Nanobody substitutions against an M48 family metallopeptidase

The target is an M48 family metallopeptidase from Caldilineaceae, possibly just one domain of it. The site combines a proline-rich loop, a short turn and a neighbouring helical surface.

Target sequence: MTSSIHTLHFGDTAIEYTLIYAARKTLAIHVHPDRSVTVKAPAGSDFAALPPRQPPRRYVSGESFWYLGRHYRLKVSEGEREWVKLTRGYLEVTTPNKANTAYVQAQVEAWLRRQAQRHFHERVAALLPRFKPLALPEPELAVRAMKSRWGSCTGKGKITLNLHLMRAPKPCVDYVVVHELCHLVELNHGKGFYALMDRVMPDWRKRREELKQVEITQTTKYVIVNRQKIGKTMDELTTLWNENHPLDPIS

Starting nanobody: QVQLQESGGGLVQAGGSLRLSCAASGTDFSSGVFGWYRQAPGKQREWVAGIFPGGGARYADFVKGRFTISRDNAKNTVFLQMNSLKPEDTAVYYCNRISAEYFFDGGPWGKGTQVTVSS

Structure prediction before any mutation:
Amino acid sequence: MTSSIHTLHFGDTAIEYTLIYAARKTLAIHVHPDRSVTVKAPAGSDFAALPPRQPPRRYVSGESFWYLGRHYRLKVSEGEREWVKLTRGYLEVTTPNKANTAYVQAQVEAWLRRQAQRHFHERVAALLPRFKPLALPEPELAVRAMKSRWGSCTGKGKITLNLHLMRAPKPCVDYVVVHELCHLVELNHGKGFYALMDRVMPDWRKRREELKQVEITQTTKYVIVNRQKIGKTMDELTTLWNENHPLDPIS
Amino acid sequence: QVQLQESGGGLVQAGGSLRLSCAASGTDFSSGVFGWYRQAPGKQREWVAGIFPGGGARYADFVKGRFTISRDNAKNTVFLQMNSLKPEDTAVYYCNRISAEYFFDGGPWGKGTQVTVSS
């Protein structure tokens, strides 16, 4: 079974989808909870005759950058010193060659990972005392980029937080932290889990709703070229994709 | 209903060792987070150590390096090995399963086991 990635452009919206040819008679379109899209087409059909044009995400001056719920713009300057700092309205990057956008990307990602380590450790330390009546042991914390969830925890007391959570407003970060701390006590989302959430963070439902507006993966919009032969199918894909916008689950 | 039975306490000289045991029943032991706590006369109960279902252990700063928490899921038992005991370790020691129910209802506590460390 062979798969390929394609991008649909509809108005000013780009929708990425995975195309799979399989032994089947009909076309199937699946829109997953993380808003990813899978298209399964009959083997031997001419569904995707042209490759998509997917420009790489650029790391150039003027691009939007979300950090803890606030909007910034990237400001890339050339210089001998390598420097990444957050200023009013800007994420400033000084780099030897601003045309080397892969290197600028690496600088920004390394900076973001350092900020995430600092902020997430601070928030765990600040929120853990809310569990004081339980004397909950301090968890081990890891930070990783994840595609489908904001956080996870293991039976050994390790909490992993998604690097991309650093795009979300601070109250949403705290919600995910508390959610994972509650999983150290209550493994499933039963009555005990929600009772604990209500006690530790009474407004958690509001924060969860706000978090739904934040994408787990910040995807650069893409433009599809030459997809004219799948017009009706693309209308269906676009409809399904749009209907999935208000239903972004958390872990 | 969770039932907890602590044992293994006693009188010991400073620098000595004790091993506490906590037998738990009425709960799914293998999925639980368990802790040891202590309470000296006139003081609040304080956390000593904790252990996650997968065996990850954590310790309060005042006992790190001297105490070891462990668990035996086959015997539904949590242990606290206490070495290099000091007079300030004198207290009644309790175990407990950490749960949301404890947060609201004060939790089920056993009778505890007395540890007395003489100078």

Numbering runs sequentially along each chain, without an antibody scheme. All structures and binding effects here were computed, not measured. Each step was compared with the template, meaning the best design up to that point.

The first step was G50N+I98V. G50 in CDR2 had no steady contact, while I98 in CDR3 lay against target L134 and V185. Following these substitutions, the complex was predicted to be less stable, and the starting design remained the template. No reliable pose emerged, though the shorter valine may have reached that hydrophobic pair less well.

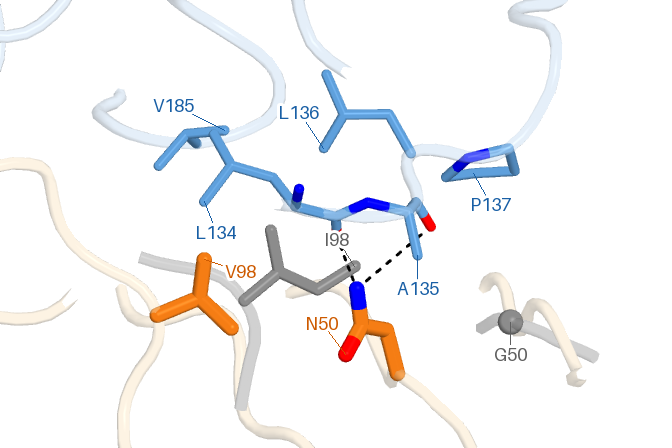
G50N+I98V near target L134, P137 and V185, with old side chains gray, new ones orange and target residues blue. Dashes in these pictures mark polar contacts in a single prediction; a bond that most other predictions lack is treated as absent in the text.

Next came F52W+R58Y, both in CDR2. F52 touched target P137, K156, G157 and L184, and R58 touched P137 and hydrogen-bonded to the E138 backbone. With this pair introduced, binding was expected to weaken, so it was dropped. The pose was uncertain, but a poorly fitting indole or loss of the arginine's bond could have contributed.

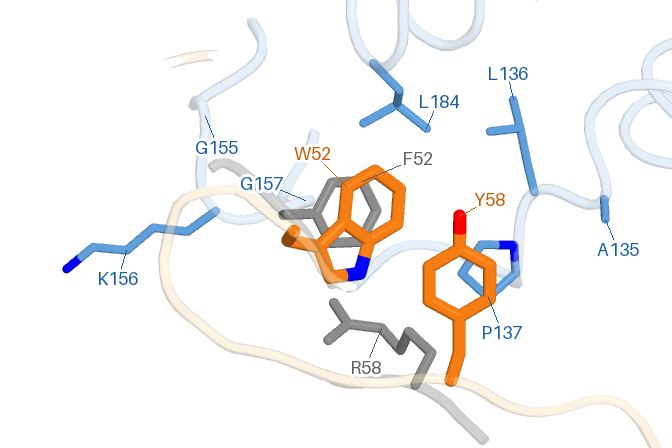
F52W+R58Y beside target P137, K156, G157 and L184.

In G54Q+G107N, G54 of CDR2 had shared a backbone hydrogen bond with target G155, and G107 of CDR3 had no regular partner. The prediction came back better, and this became the template. Q54 kept the bond and added packing on target G155 and K156, while N107 made no steady contact. The extra packing is a plausible reason, although neither substitution was tested alone.

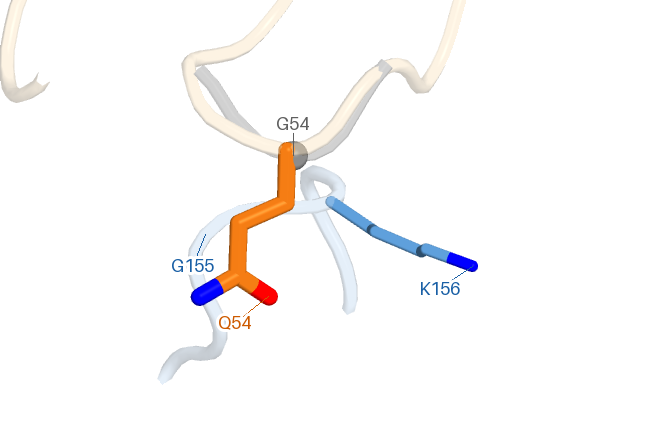
G54Q beside target G155 and K156.

G50Q+A100V changed a glycine that grazed target P137 and a CDR3 alanine resting on target E186, G192 and L196. Relative to the template, it was predicted to bind far worse and was discarded. Both side chains grew, but without a dependable pose neither could be blamed.

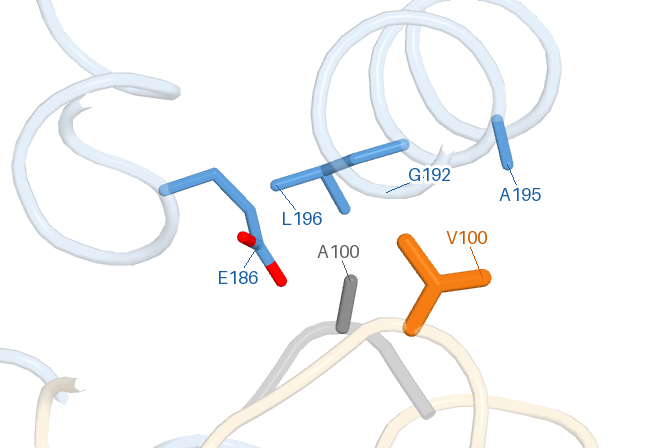
A100V among target E186, G192, A195 and L196.

F52W+Q54G altered both residues on the target's G155–G157 turn, F52 also reaching P137 and L184. The binder bearing them greatly underperformed the template in the prediction and was set aside. It could not be placed with confidence, a second hint that tryptophan might not suit position 52.

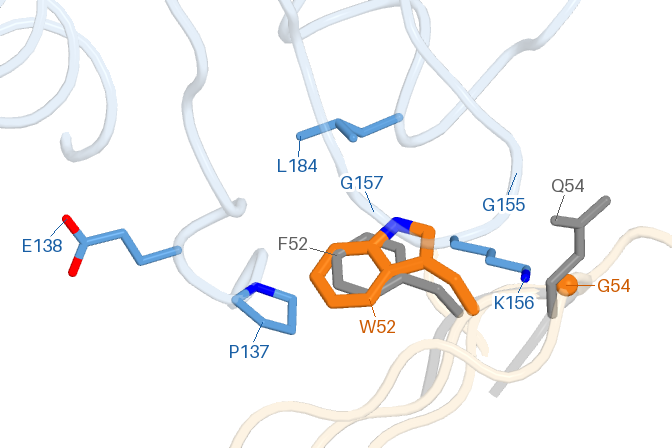
F52W+Q54G near target P137, G155, K156 and L184.

A100D+F103L replaced the alanine on target E186, G192 and L196, along with a CDR3 phenylalanine lying across target F131, P133, L134, L196 and R199. Against the template, predicted binding was far weaker, and neither was kept. No clear pose formed. Aspartate would put negative charge near target E186, and leucine would probably cover less of the hydrophobic patch.

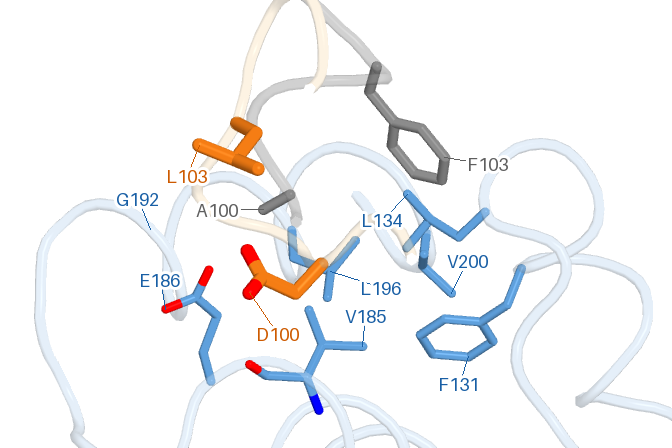
A100D+F103L laid onto the earlier pose, near target F131, L134, E186 and L196.

Q54S+F103N changed the glutamine on target G155 and K156 and that same phenylalanine. Afterwards the modelled complex was much less stable, so the template stood. The pose was unreliable, but a small polar amide seems a poor substitute for a ring among greasy side chains.

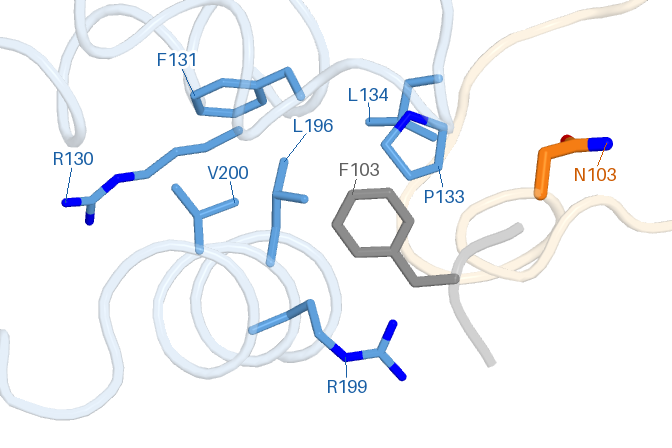
F103N laid onto the earlier pose, near target F131, L134, L196 and R199.

A100V+D105K again changed the alanine on target E186, G192 and L196, plus a CDR3 aspartate with no steady contact. With these in place, binding was predicted to improve greatly, giving a new template. V100 retained alanine's neighbours and also reached target V185, suggesting a better hydrophobic fit. K105 had no steady contact either, though its charge reversal may have mattered. Evidently the earlier G50Q+A100V result had not ruled out valine.

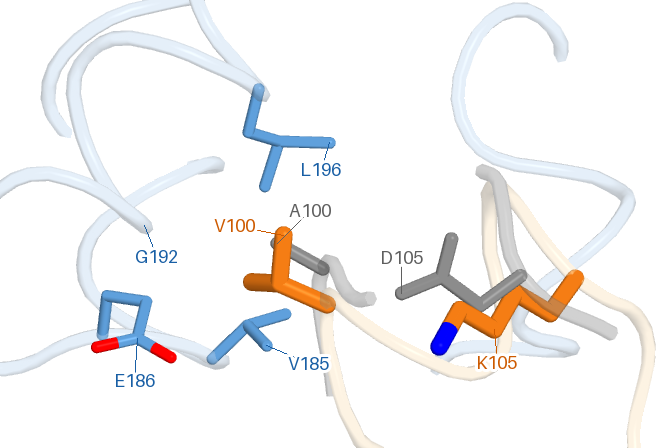
A100V+D105K with target V185, E186, G192 and L196.

In Q54G+Y102R, Q54 had been bonded to and resting on target G155, while Y102 in CDR3 had no consistent contact. The computed result was worse, and the pair was dropped. G54 kept the backbone bond but lost the packing, R102 only brushed target L134, and binder I98 came off target V185. Those packing losses may explain the decline.

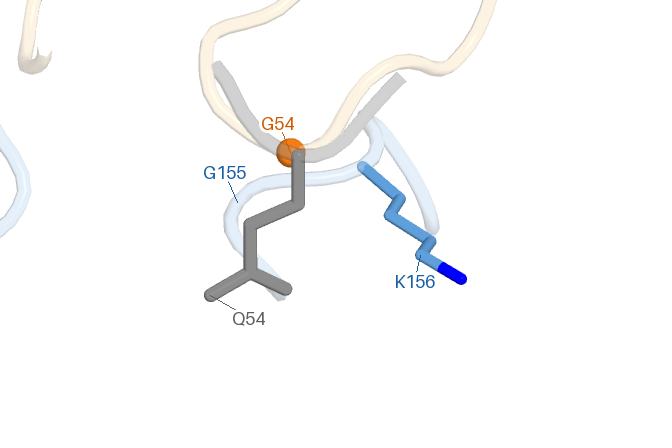
Q54G next to target G155 and K156.

G50Q+Y102R paired the glycine skimming target P137 with the same tyrosine. Relative to the template, predicted binding was far worse, and it was rejected. Q50 hydrogen-bonded to the target's L184 backbone, and R102 again brushed L134. Binder Y37, F52 and P53 gained contacts, but V33 and F52 left target P137, and Q54 lost its bond to target G155. The binder seems to have shifted at a net cost.

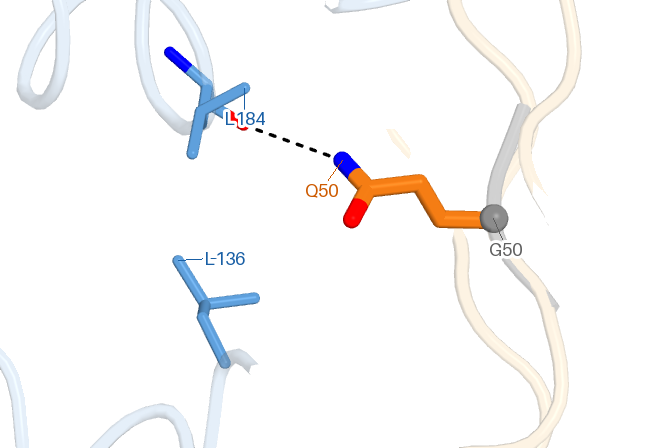
G50Q near target L136 and L184, with the old binder laid onto the new pose.

V100Y+F103T changed the valine against target V185, E186, G192 and L196 and the phenylalanine spanning the patch around target L134 and L196. This binder fell far short of the template in the model and was not kept. No trustworthy pose was found. Tyrosine may be too bulky for the first spot and threonine too small for the second.

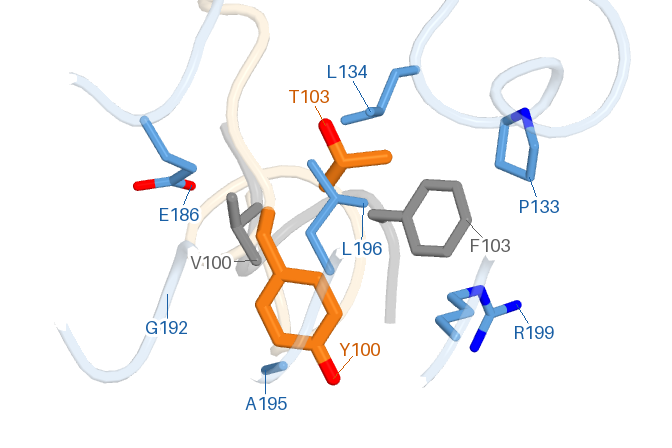
V100Y+F103T near target L134, E186, L196 and R199.

F52W+F103G replaced the ring by the target's K156 turn and the ring on its hydrophobic patch. Versus the template, computed binding was far weaker, so neither carried forward. The binder had no well-defined placement, and removing the whole side chain at 103 probably left that patch uncovered.

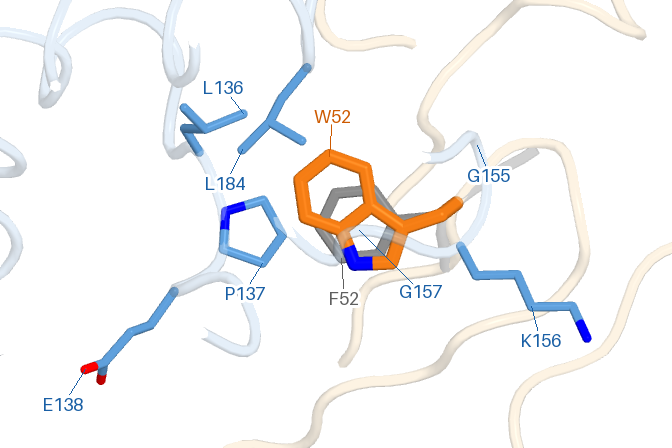
F52W near target P137, K156, G157 and L184.

Q54S+R58H changed the glutamine on target G155 and the arginine that touched target P137 and bonded to the E138 backbone. Following this, the complex was predicted to be much less stable, and the template stayed. S54 touched target K156, H58 lay on P139 and E140 and bonded to the K156 backbone, and binder I98 gained target P137. These contacts apparently did not make up for the lost bonds to target G155 and E138.

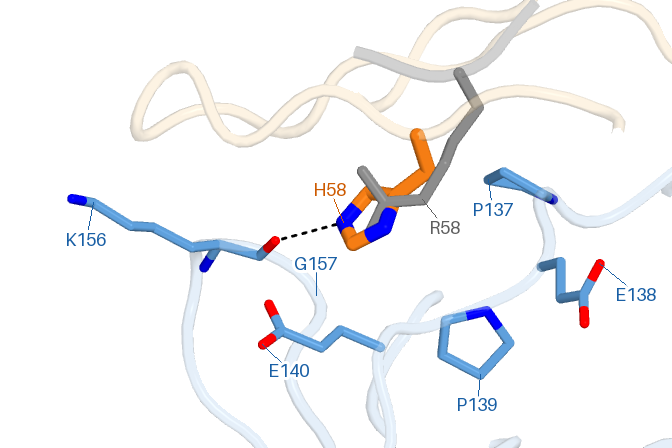
R58H among target P137, E138, P139, E140 and K156.

F52I+F104Y altered the phenylalanine by the turn and another, in CDR3, lying on target A195 and R199. With both introduced, binding was expected to weaken sharply, and they were discarded. Lacking a credible pose, the cost of losing the flat ring at 52 could not be separated from that of adding a hydroxyl at 104.

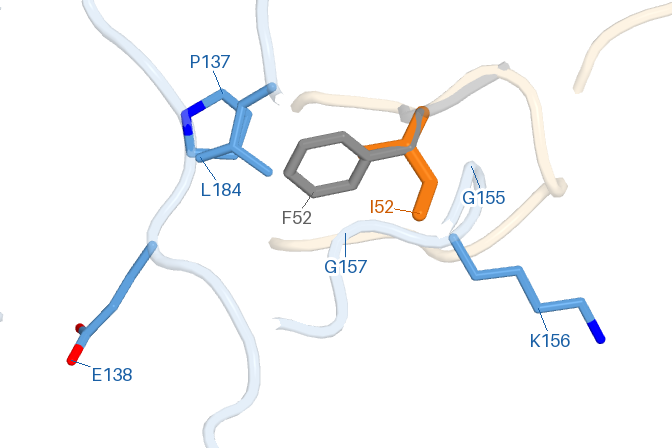
F52I laid onto the earlier pose, near target P137, K156, G157 and L184.

Q54G+V100A restored two starting residues, replacing glutamine on target G155 and valine on target V185, E186, G192 and L196. The prediction was worse, so Q54 and V100 stayed. G54 held its backbone bond without the packing. A100 made a backbone bond to target E186 and still touched G192, but missed V185 and L196. This suggests that at least one of the larger side chains was contributing.

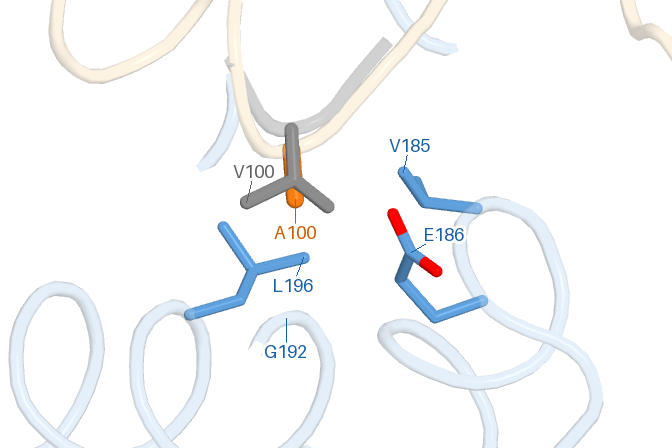
V100A with target V185, E186, G192 and L196.

In G55S+F104L, G55 of CDR2 had lightly touched target G155 and K156, and F104 had covered target A195 and R199. Relative to the template, the variant was predicted to bind far worse and was dropped. S55 had no steady contact, and L104 only skimmed the ring's former partners. Binder F103 gained target V200, while I98 lost target V185. Leucine probably covered this helix less well than a flat ring, though serine may also have disturbed CDR2.

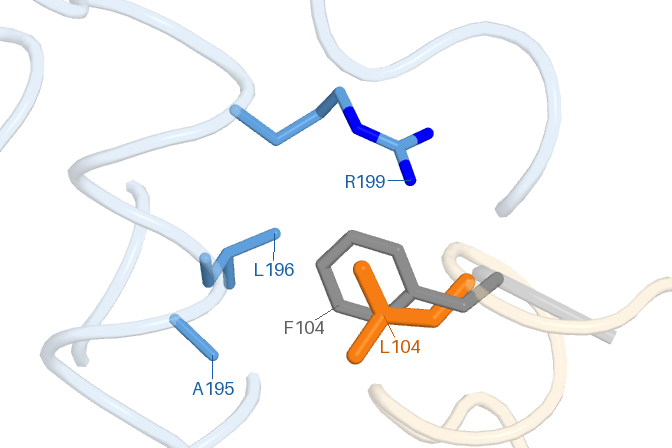
F104L beside target A195, L196 and R199.

G50Q+R97K changed the glycine grazing target P137 and a CDR3 arginine without steady contacts. The binder bearing them outperformed the template in the prediction and replaced it. Q50 now packed on target P137, while K97 had no regular partner. Binder Y37 gained a bond to the target's A135 backbone, R58 reached P139 and F103 reached K132. Meanwhile binder V33 and F52 lost target P137, and F52 also lost L184. Since G50Q had appeared in two much poorer variants, its effect probably depends on its companions, and the contacts do not explain what K97 did.

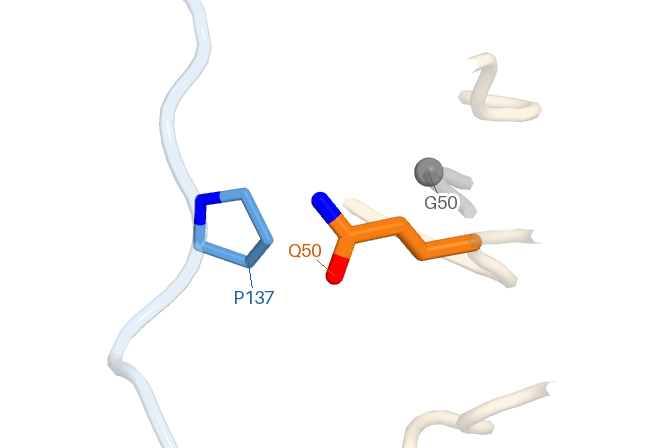
G50Q beside target P137.

That design was the best overall, carrying G50Q+G54Q+R97K+A100V+D105K+G107N. It was predicted to bind far better than the start, with a confidently modelled interface.

Final nanobody: QVQLQESGGGLVQAGGSLRLSCAASGTDFSSGVFGWYRQAPGKQREWVAQIFPQGGARYADFVKGRFTISRDNAKNTVFLQMNSLKPEDTAVYYCNKISVEYFFKGNPWGKGTQVTVSS

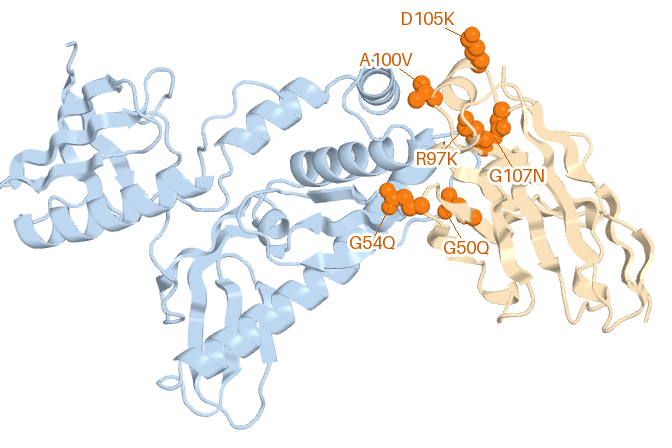
The final complex, with the target pale blue, the binder pale orange and side chains that differ from the start as orange spheres.

The predictions favor hydrophobic CDR3 side chains on the target's helical surface. That means isoleucine at 98 against target V185, a compact valine at 100 by G192 and L196, and phenylalanines at 103 and 104, together covering target F131, L134, A195, L196, R199 and V200. Along the proline-rich loop, they favor packing on target P137 by binder W47 and Q50, plus side chains that can bond to exposed backbone. In the final model, binder Y37, R58 and N107 bonded to target A135, E138 and P133, respectively. At the turn they favor phenylalanine at 52 and, more tentatively, glutamine at 54, which was not among the final model's main contacts.

Because substitutions always came in pairs, the cautions are inferences too. The predictions argue against replacing any of those three phenylalanines or R58, putting aspartate or tyrosine at 100, or placing arginine at 102.